Biochemist: The target is a tlde1 domain-containing protein from Erwiniaceae, or possibly one domain of it: MPWIFQQSTGRLSHNQQSIEQGYSGFPPHVNRPDSQHRVNLGPIPIGEYRLGIVTSSRGPLTIVLHPSPHNIMFGRHSFRIHGDSLTKPGYASQGCINLKARTRQLMANSADRLVRVIR

The starting design is a nanobody, numbered sequentially along its chain: EVQLVESGGGLVQPGGSLTLSCAASGSISSFYGMAWYRQAPGKKRELVAGIIDGGGTSYMDSVKGRFTISRDNAKNSVYLQMNSLRAEDTAVYYCAATSITSVSFTVYWGQGTLVTVSS

This is the structural model for those sequences.
Amino acid sequence: MPWIFQQSTGRLSHNQQSIEQGYSGFPPHVNRPDSQHRVNLGPIPIGEYRLGIVTSSRGPLTIVLHPSPHNIMFGRHSFRIHGDSLTKPGYASQGCINLKARTRQLMANSADRLVRVIR
Amino acid sequence: EVQLVESGGGLVQPGGSLTLSCAASGSISSFYGMAWYRQAPGKKRELVAGIIDGGGTSYMDSVKGRFTISRDNAKNSVYLQMNSLRAEDTAVYYCAATSITSVSFTVYWGQGTLVTVSS
């Protein structure tokens, strides 16, 4: 079963259960589907993504997201799942999905490698 | 069933213009996005331009400023205006429409229309 991230709410679900309400995008464009075309501002674009390797590029437990070639990406790239800013909470995303460490650990350990982003 | 019908391909000289059209019909009456892809012989199919609900557009770098994607909501149609055509634009152009929900991600494809840019 794919992980489901809803742009408009920031909600992450898996197996039809709500796991966490995170966020994607930069204020005032955060979690606004109509801003998804705005580079560095809008939420992660609608589409399908595969969970990649875990890195520390945006802090501990940063998970790379690989977009399907069929996604409309607006020239946007380098999407990840990572944690929020300690000093500026709510301002850590220019399009990446922000989720707490517990959720990122569940996703990293999961056999379910697909993430579907919906409106 | 969903049907996508492309038209407007043909032979044109370098520097010329063409307009591609695509009309969608069938059981799905609305799509998150519509797009044009192209495939040249021996190459992978690549996204040329896409347009989503709300009017956001996406273009590959090599066509930016030369190609314009637009849609007609009343006709459930998408258009690609191609100006300043070059030999490297020669390809079969495919219309695509994307439907995405929490349970599915589906790309519907047209049959393709050939564009040949040759002196």

How does it sit on the target?

Structural biologist: Every structure and binding outcome here is a prediction from a computed interface, with nothing measured. The nanobody's Y32, in CDR1, hydrogen bonds to target Q36 and rests against I46. In CDR2, I52 lies against target Q36, I72 and F74, while S58 touches F74 and hydrogen bonds to its backbone.

In CDR3, I100 covers target I46, G47 and R116, the backbone of S102 hydrogen bonds to R116, and F105 meets E48, H70 and R116. Target H70, in a loop, also contacts the nanobody's V107 and framework W109, and its backbone hydrogen bonds to framework Y37.

Biochemist: Taking that as the incumbent, what does S102R in CDR3 do?

Structural biologist: Predicted binding is greatly reduced. Serine's backbone bonds to target R116, but with arginine the complex has no reliable pose. A long, positive side chain may be unwelcome beside another arginine, though there are no dependable new contacts to check.

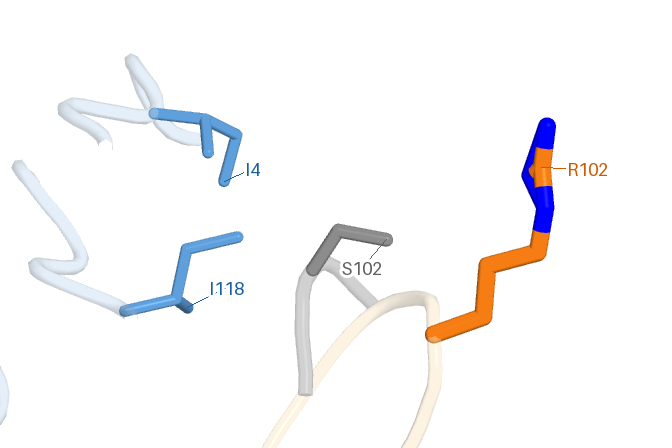
S102R is laid onto the earlier design's pose, with the old side chain gray, the new one orange and target I4 and I118 blue. Here and below, any dashes link polar atoms that lie close in one sampled model; the text follows the consensus of the predictions, so the two can differ.

Biochemist: What about S58Q in CDR2?

Structural biologist: It comes out far behind in the prediction. Serine sits close enough to bond to the backbone of target F74, and the glutamine design finds no convincing placement. Glutamine can also hydrogen bond, but is probably too long for that spacing.

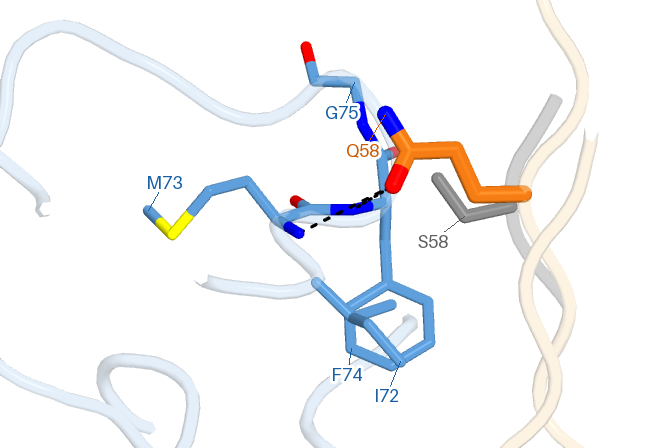
S58Q is shown with target I72, M73, F74 and G75.

Biochemist: And I52L, in the same loop?

Structural biologist: That is expected to reduce affinity sharply. Isoleucine fits against target Q36, I72 and F74, whereas leucine leaves the pose uncertain. They are equal in size but branch at different carbons, which suggests that shape matters on this patch.

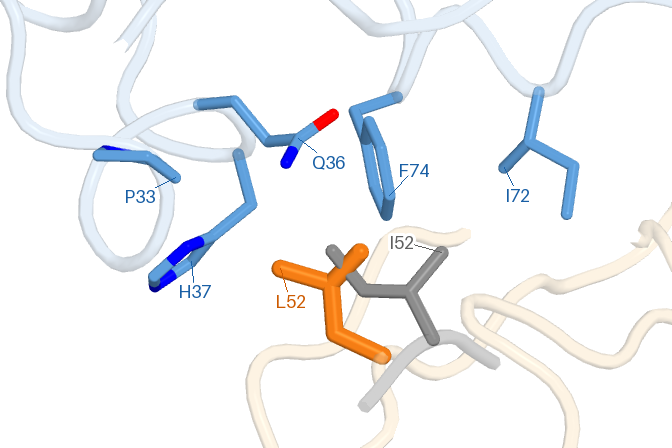
I52L appears among target P33, Q36, H37, I72 and F74.

Biochemist: How does M34Y in CDR1 fare?

Structural biologist: It is a poorer predicted binder. Methionine and tyrosine both only graze target I72, and the nanobody's F105 gains contact with target G47. Those contacts don't explain the setback.

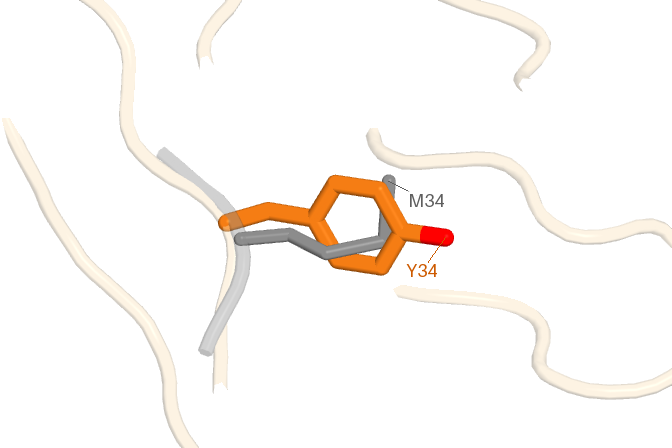
M34Y is shown with no target residue near enough to draw.

Biochemist: What happens with I52V/S102E, changing CDR2 and CDR3 together?

Structural biologist: Predicted binding is greatly improved, and this design becomes the incumbent. Valine keeps isoleucine's branching near the backbone and still sits against target I72 and F74, giving up Q36. E102 retains the backbone bond to target R116 and adds packing against I118. Its negative charge may also suit the neighborhood of R116, although no salt bridge appears. Because the mutations come together, neither can take the credit alone.

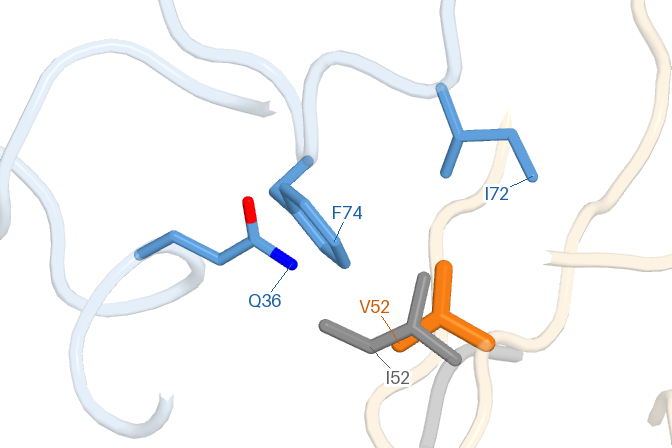
The I52V mutation is shown with target Q36, I72 and F74.

Biochemist: On that background, what does T101Q in CDR3 do?

Structural biologist: It is predicted to diminish binding substantially. Threonine and glutamine alike make only glancing contact with target R116 and I118, so the interface offers no clear reason.

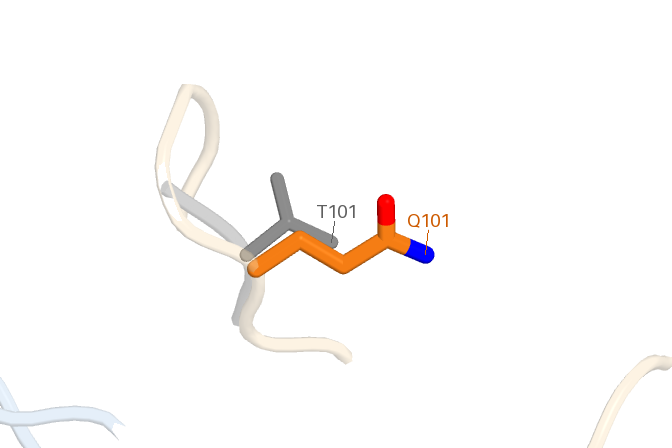
T101Q appears with no target residue close enough to include.

Biochemist: What about G54E in CDR2?

Structural biologist: It comes out ahead in the prediction and is carried forward. Glycine has no lasting contact, while glutamate forms a salt bridge with target R119, and the nanobody's neighboring D53 now does so too. E54 also lies near the negative target D34, but the attraction to arginine seems to outweigh that repulsion.

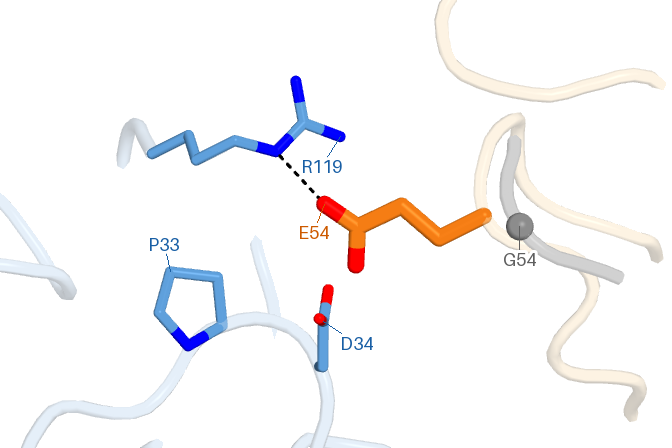
G54E is shown with target P33, D34 and R119.

Biochemist: And Y32N in CDR1?

Structural biologist: This is a much poorer predicted binder. Asparagine still touches target I46 but lacks tyrosine's hydrogen bond to Q36, on a target helix. The bridge from the nanobody's D53 to target R119 also disappears. The shorter side chain probably cannot span the distance to Q36.

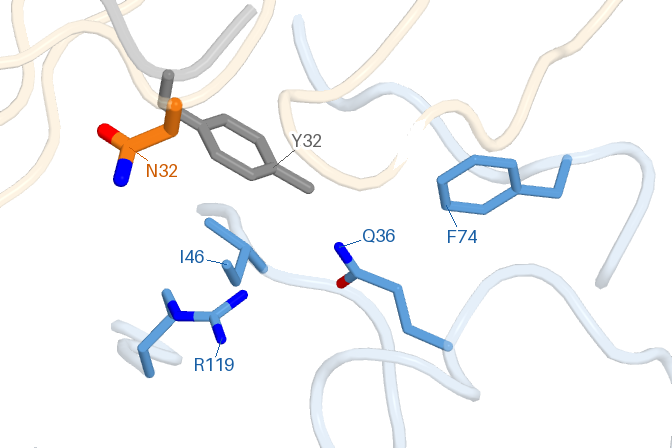
Y32N appears with target Q36, I46, F74 and R119.

Biochemist: How does E102R in CDR3 compare with the incumbent?

Structural biologist: It falls far behind in the prediction. In the incumbent, glutamate leans on target I4 and bonds through its backbone to R116, whereas arginine gives no trustworthy pose. Arginine has this effect whether it replaces serine or glutamate, which fits repulsion from R116, though its bulk could also matter.

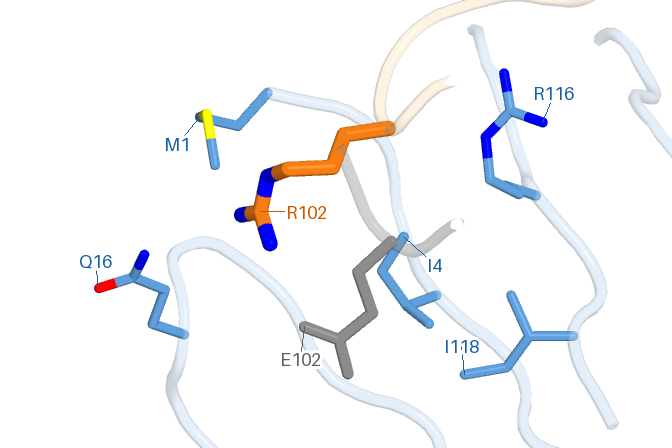
E102R is shown with target M1, I4, Q16, R116 and I118.

Biochemist: What does T101I do next door?

Structural biologist: It is expected to reduce affinity greatly. Threonine's faint contact with target R116 and I118 gives way to no consistent contact, and the surrounding interactions change. The nanobody's I100 loses target G47 and R116, and E102 loses target I4. In exchange, V103 gains a backbone bond to target R116 and F105 reaches target G47. Since glutamine also fares badly here, threonine may help hold CDR3 in shape.

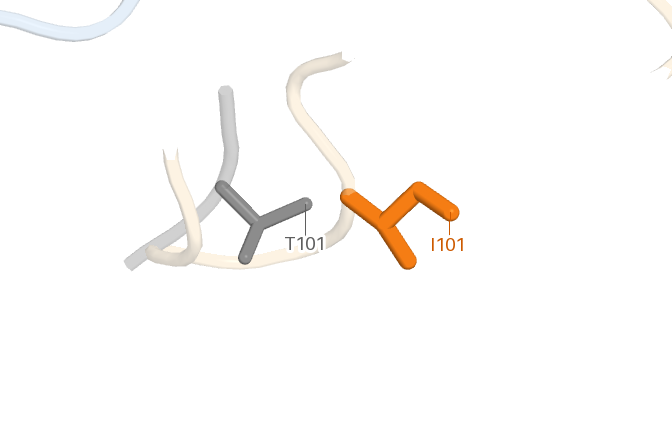
T101I is drawn without target residues, as none is close enough.

Biochemist: What about G56A in CDR2?

Structural biologist: That is predicted to boost binding, so it joins I52V/G54E/S102E in the incumbent. Glycine only brushes target F74, while alanine settles against both H37 and F74. The added methyl group plausibly fills a small space beside those rings.

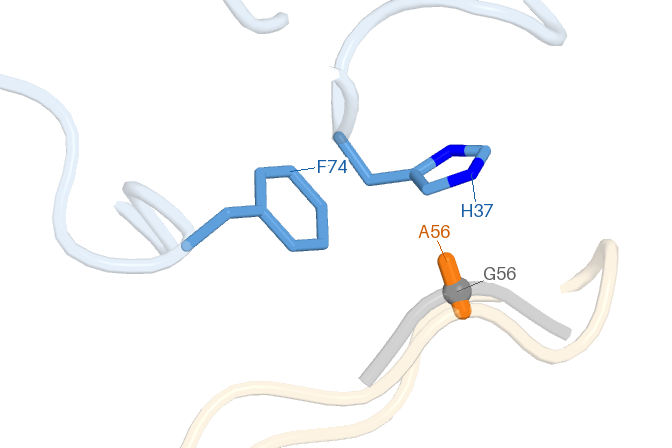
G56A is shown with target H37 and F74.

Biochemist: And V103D in CDR3?

Structural biologist: Predicted binding is sharply reduced. Aspartate, like valine, hardly reaches target R116 and forms no salt bridge with it. Elsewhere, the nanobody's D53 loses its bridge to target R119, for reasons the local contacts don't reveal. Placing an acid near an arginine does not ensure that they pair.

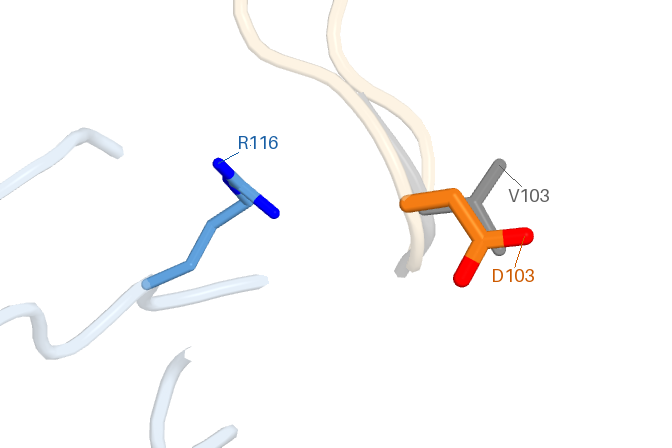
V103D appears beside target R116.

Biochemist: How does I100Q, also in CDR3, fare?

Structural biologist: The design comes out behind in the prediction. Isoleucine's packing against target I46, G47 and R116 is traded for a hydrogen bond to the backbone of V117. The nanobody's F105 also gains target G47 and loses R116. The new polar bond apparently does not repay the loss of nonpolar coverage.

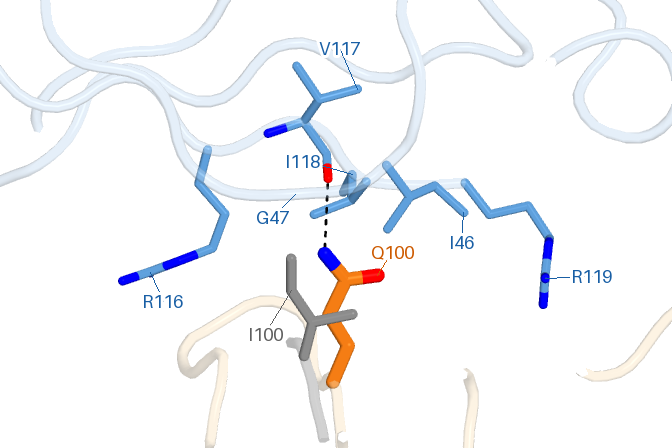
I100Q is shown with target I46, G47 and R116 through R119.

Biochemist: What happens with V103I?

Structural biologist: Predicted binding is essentially unchanged, and the incumbent keeps valine. Either side chain only skims target R116, so the extra carbon seems to find nothing useful to cover.

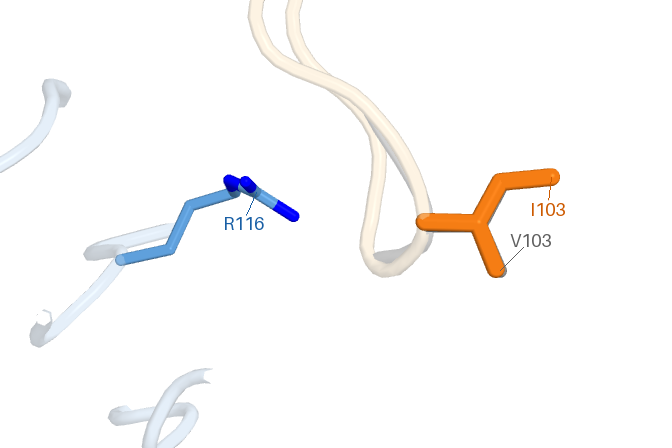
V103I appears beside target R116.

Biochemist: What about V52I/E54S in CDR2?

Structural biologist: It comes out about level in the prediction, so the incumbent stays. Isoleucine regains contact with target Q36 while keeping I72 and F74. Serine makes no stable contact, giving up the salt bridge to target R119 and the hydrogen bond to Q36 that E54 has in the incumbent. A gain may offset a loss, or both effects may be small, and this pair cannot tell us which.

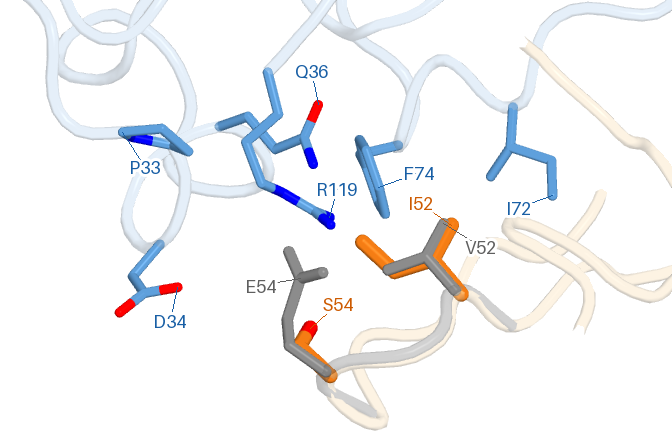
V52I/E54S is shown with target P33, D34, Q36, I72, F74 and R119.

Biochemist: And Y32H in CDR1?

Structural biologist: It is a poorer predicted binder. Histidine keeps contact with target I46, but the bond to Q36 goes, as does the bridge between the nanobody's D53 and target R119. Asparagine shows the same losses, suggesting that tyrosine's reach and hydroxyl matter and that a smaller ring is not enough.

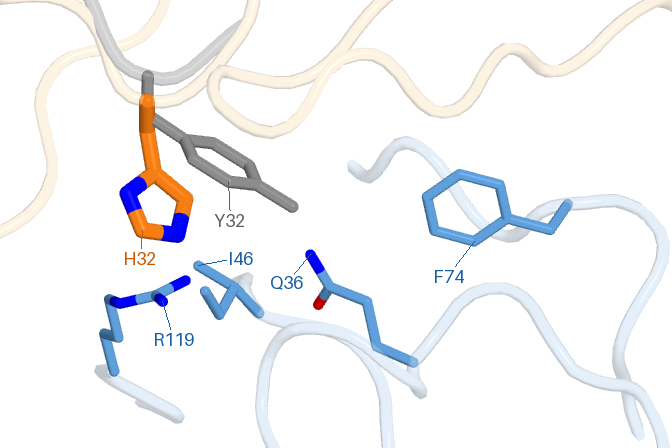
Y32H appears with target Q36, I46, F74 and R119.

Biochemist: What does S104V do in CDR3?

Structural biologist: Expected affinity stays about the same, and the mutation is not kept. Serine and valine both have only marginal contact with target R116, consistent with a position at the edge of the interface.

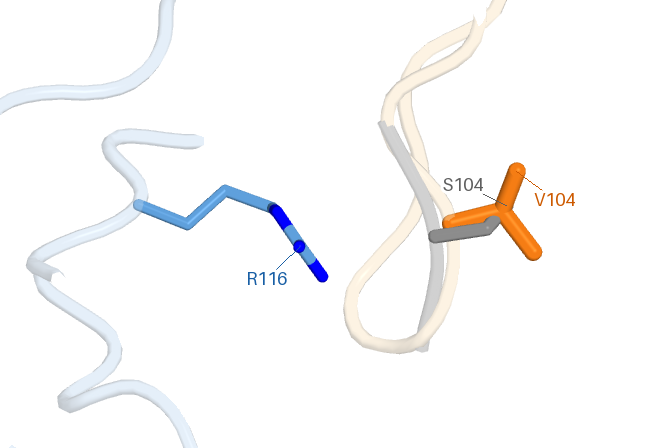
S104V is shown with target R116.

Biochemist: How about G50V in CDR2?

Structural biologist: It is predicted to diminish binding greatly. Valine presses against target I72, which glycine scarcely reaches, and the nanobody's Y32 picks up I72 too. However, A56 loses its packing against target F74, S58 loses its bond to that residue's backbone, and F105 loses target R116. The added bulk may wedge CDR2 away from F74.

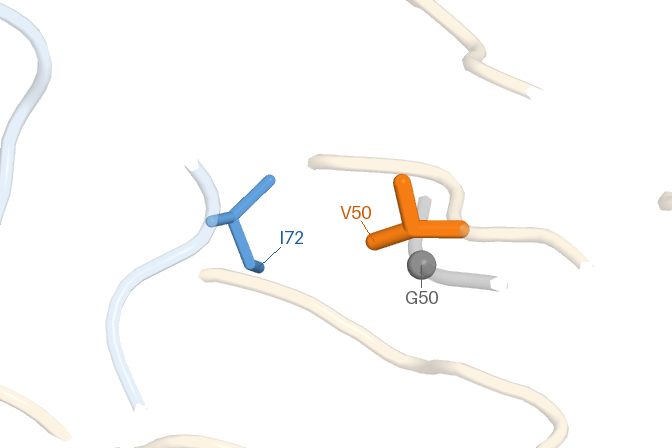
G50V appears beside target I72.

Biochemist: And T98Y in CDR3?

Structural biologist: That design comes out far behind in the prediction. Threonine only grazes target H70, whereas tyrosine bonds to its backbone and lies against H70 and I72. Framework Y37 also recovers its bond to the target H70 backbone, which the incumbent lacks, while D53 loses its bridge to target R119. The large ring may disturb the wider fit, but the contacts don't fully explain so large a drop.

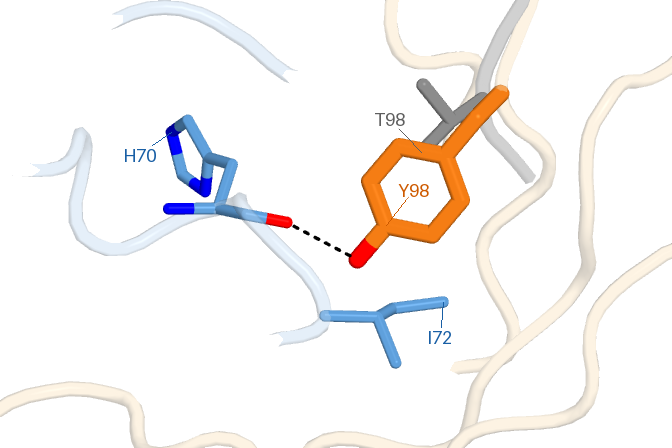
T98Y is shown with target H70 and I72.

Biochemist: Which design is best overall?

Structural biologist: The one carrying I52V/G54E/G56A/S102E is a far better predicted binder than the start, and its interface is modelled with confidence. Its sequence is: EVQLVESGGGLVQPGGSLTLSCAASGSISSFYGMAWYRQAPGKKRELVAGIVDEGATSYMDSVKGRFTISRDNAKNSVYLQMNSLRAEDTAVYYCAATSITEVSFTVYWGQGTLVTVSS

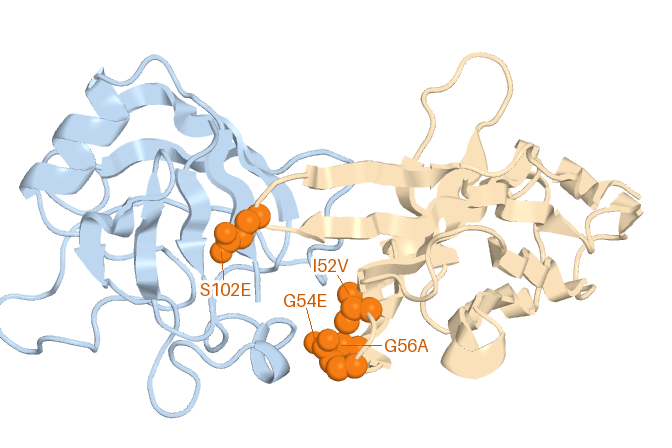
The whole final complex is shown with the target pale blue, the nanobody pale orange and the side chains that differ from the start as orange spheres.

Biochemist: So what does this target want from a binder?

Structural biologist: The predictions favor compact CDR2 side chains around target I72 and F74: glycine at 50, valine or perhaps isoleucine at 52, alanine at 56, and serine at 58 to bond to the target backbone. They favor tyrosine at 32 to reach target Q36 and I46, and acids at 53 and 54 facing target R119, although serine at 54 does about as well when paired with isoleucine at 52.

In CDR3, they favor nonpolar isoleucine at 100, threonine at 101 and, alongside valine at 52, glutamate at 102 near target I4, R116 and I118. The nanobody's F105, V107 and W109 supply hydrophobic packing around target H70, though no mutation tests them. Positions 103 and 104 tolerate isoleucine and valine, respectively, without benefit.

The predictions disfavor arginine at 102, aspartate at 103, leucine at 52, glutamine at 100, shorter polar residues at 32, and the larger side chains tried at 34, 50, 58, 98 and 101. Added contact tends to pay when the surrounding interactions survive, so each mutation needs judging across the whole interface.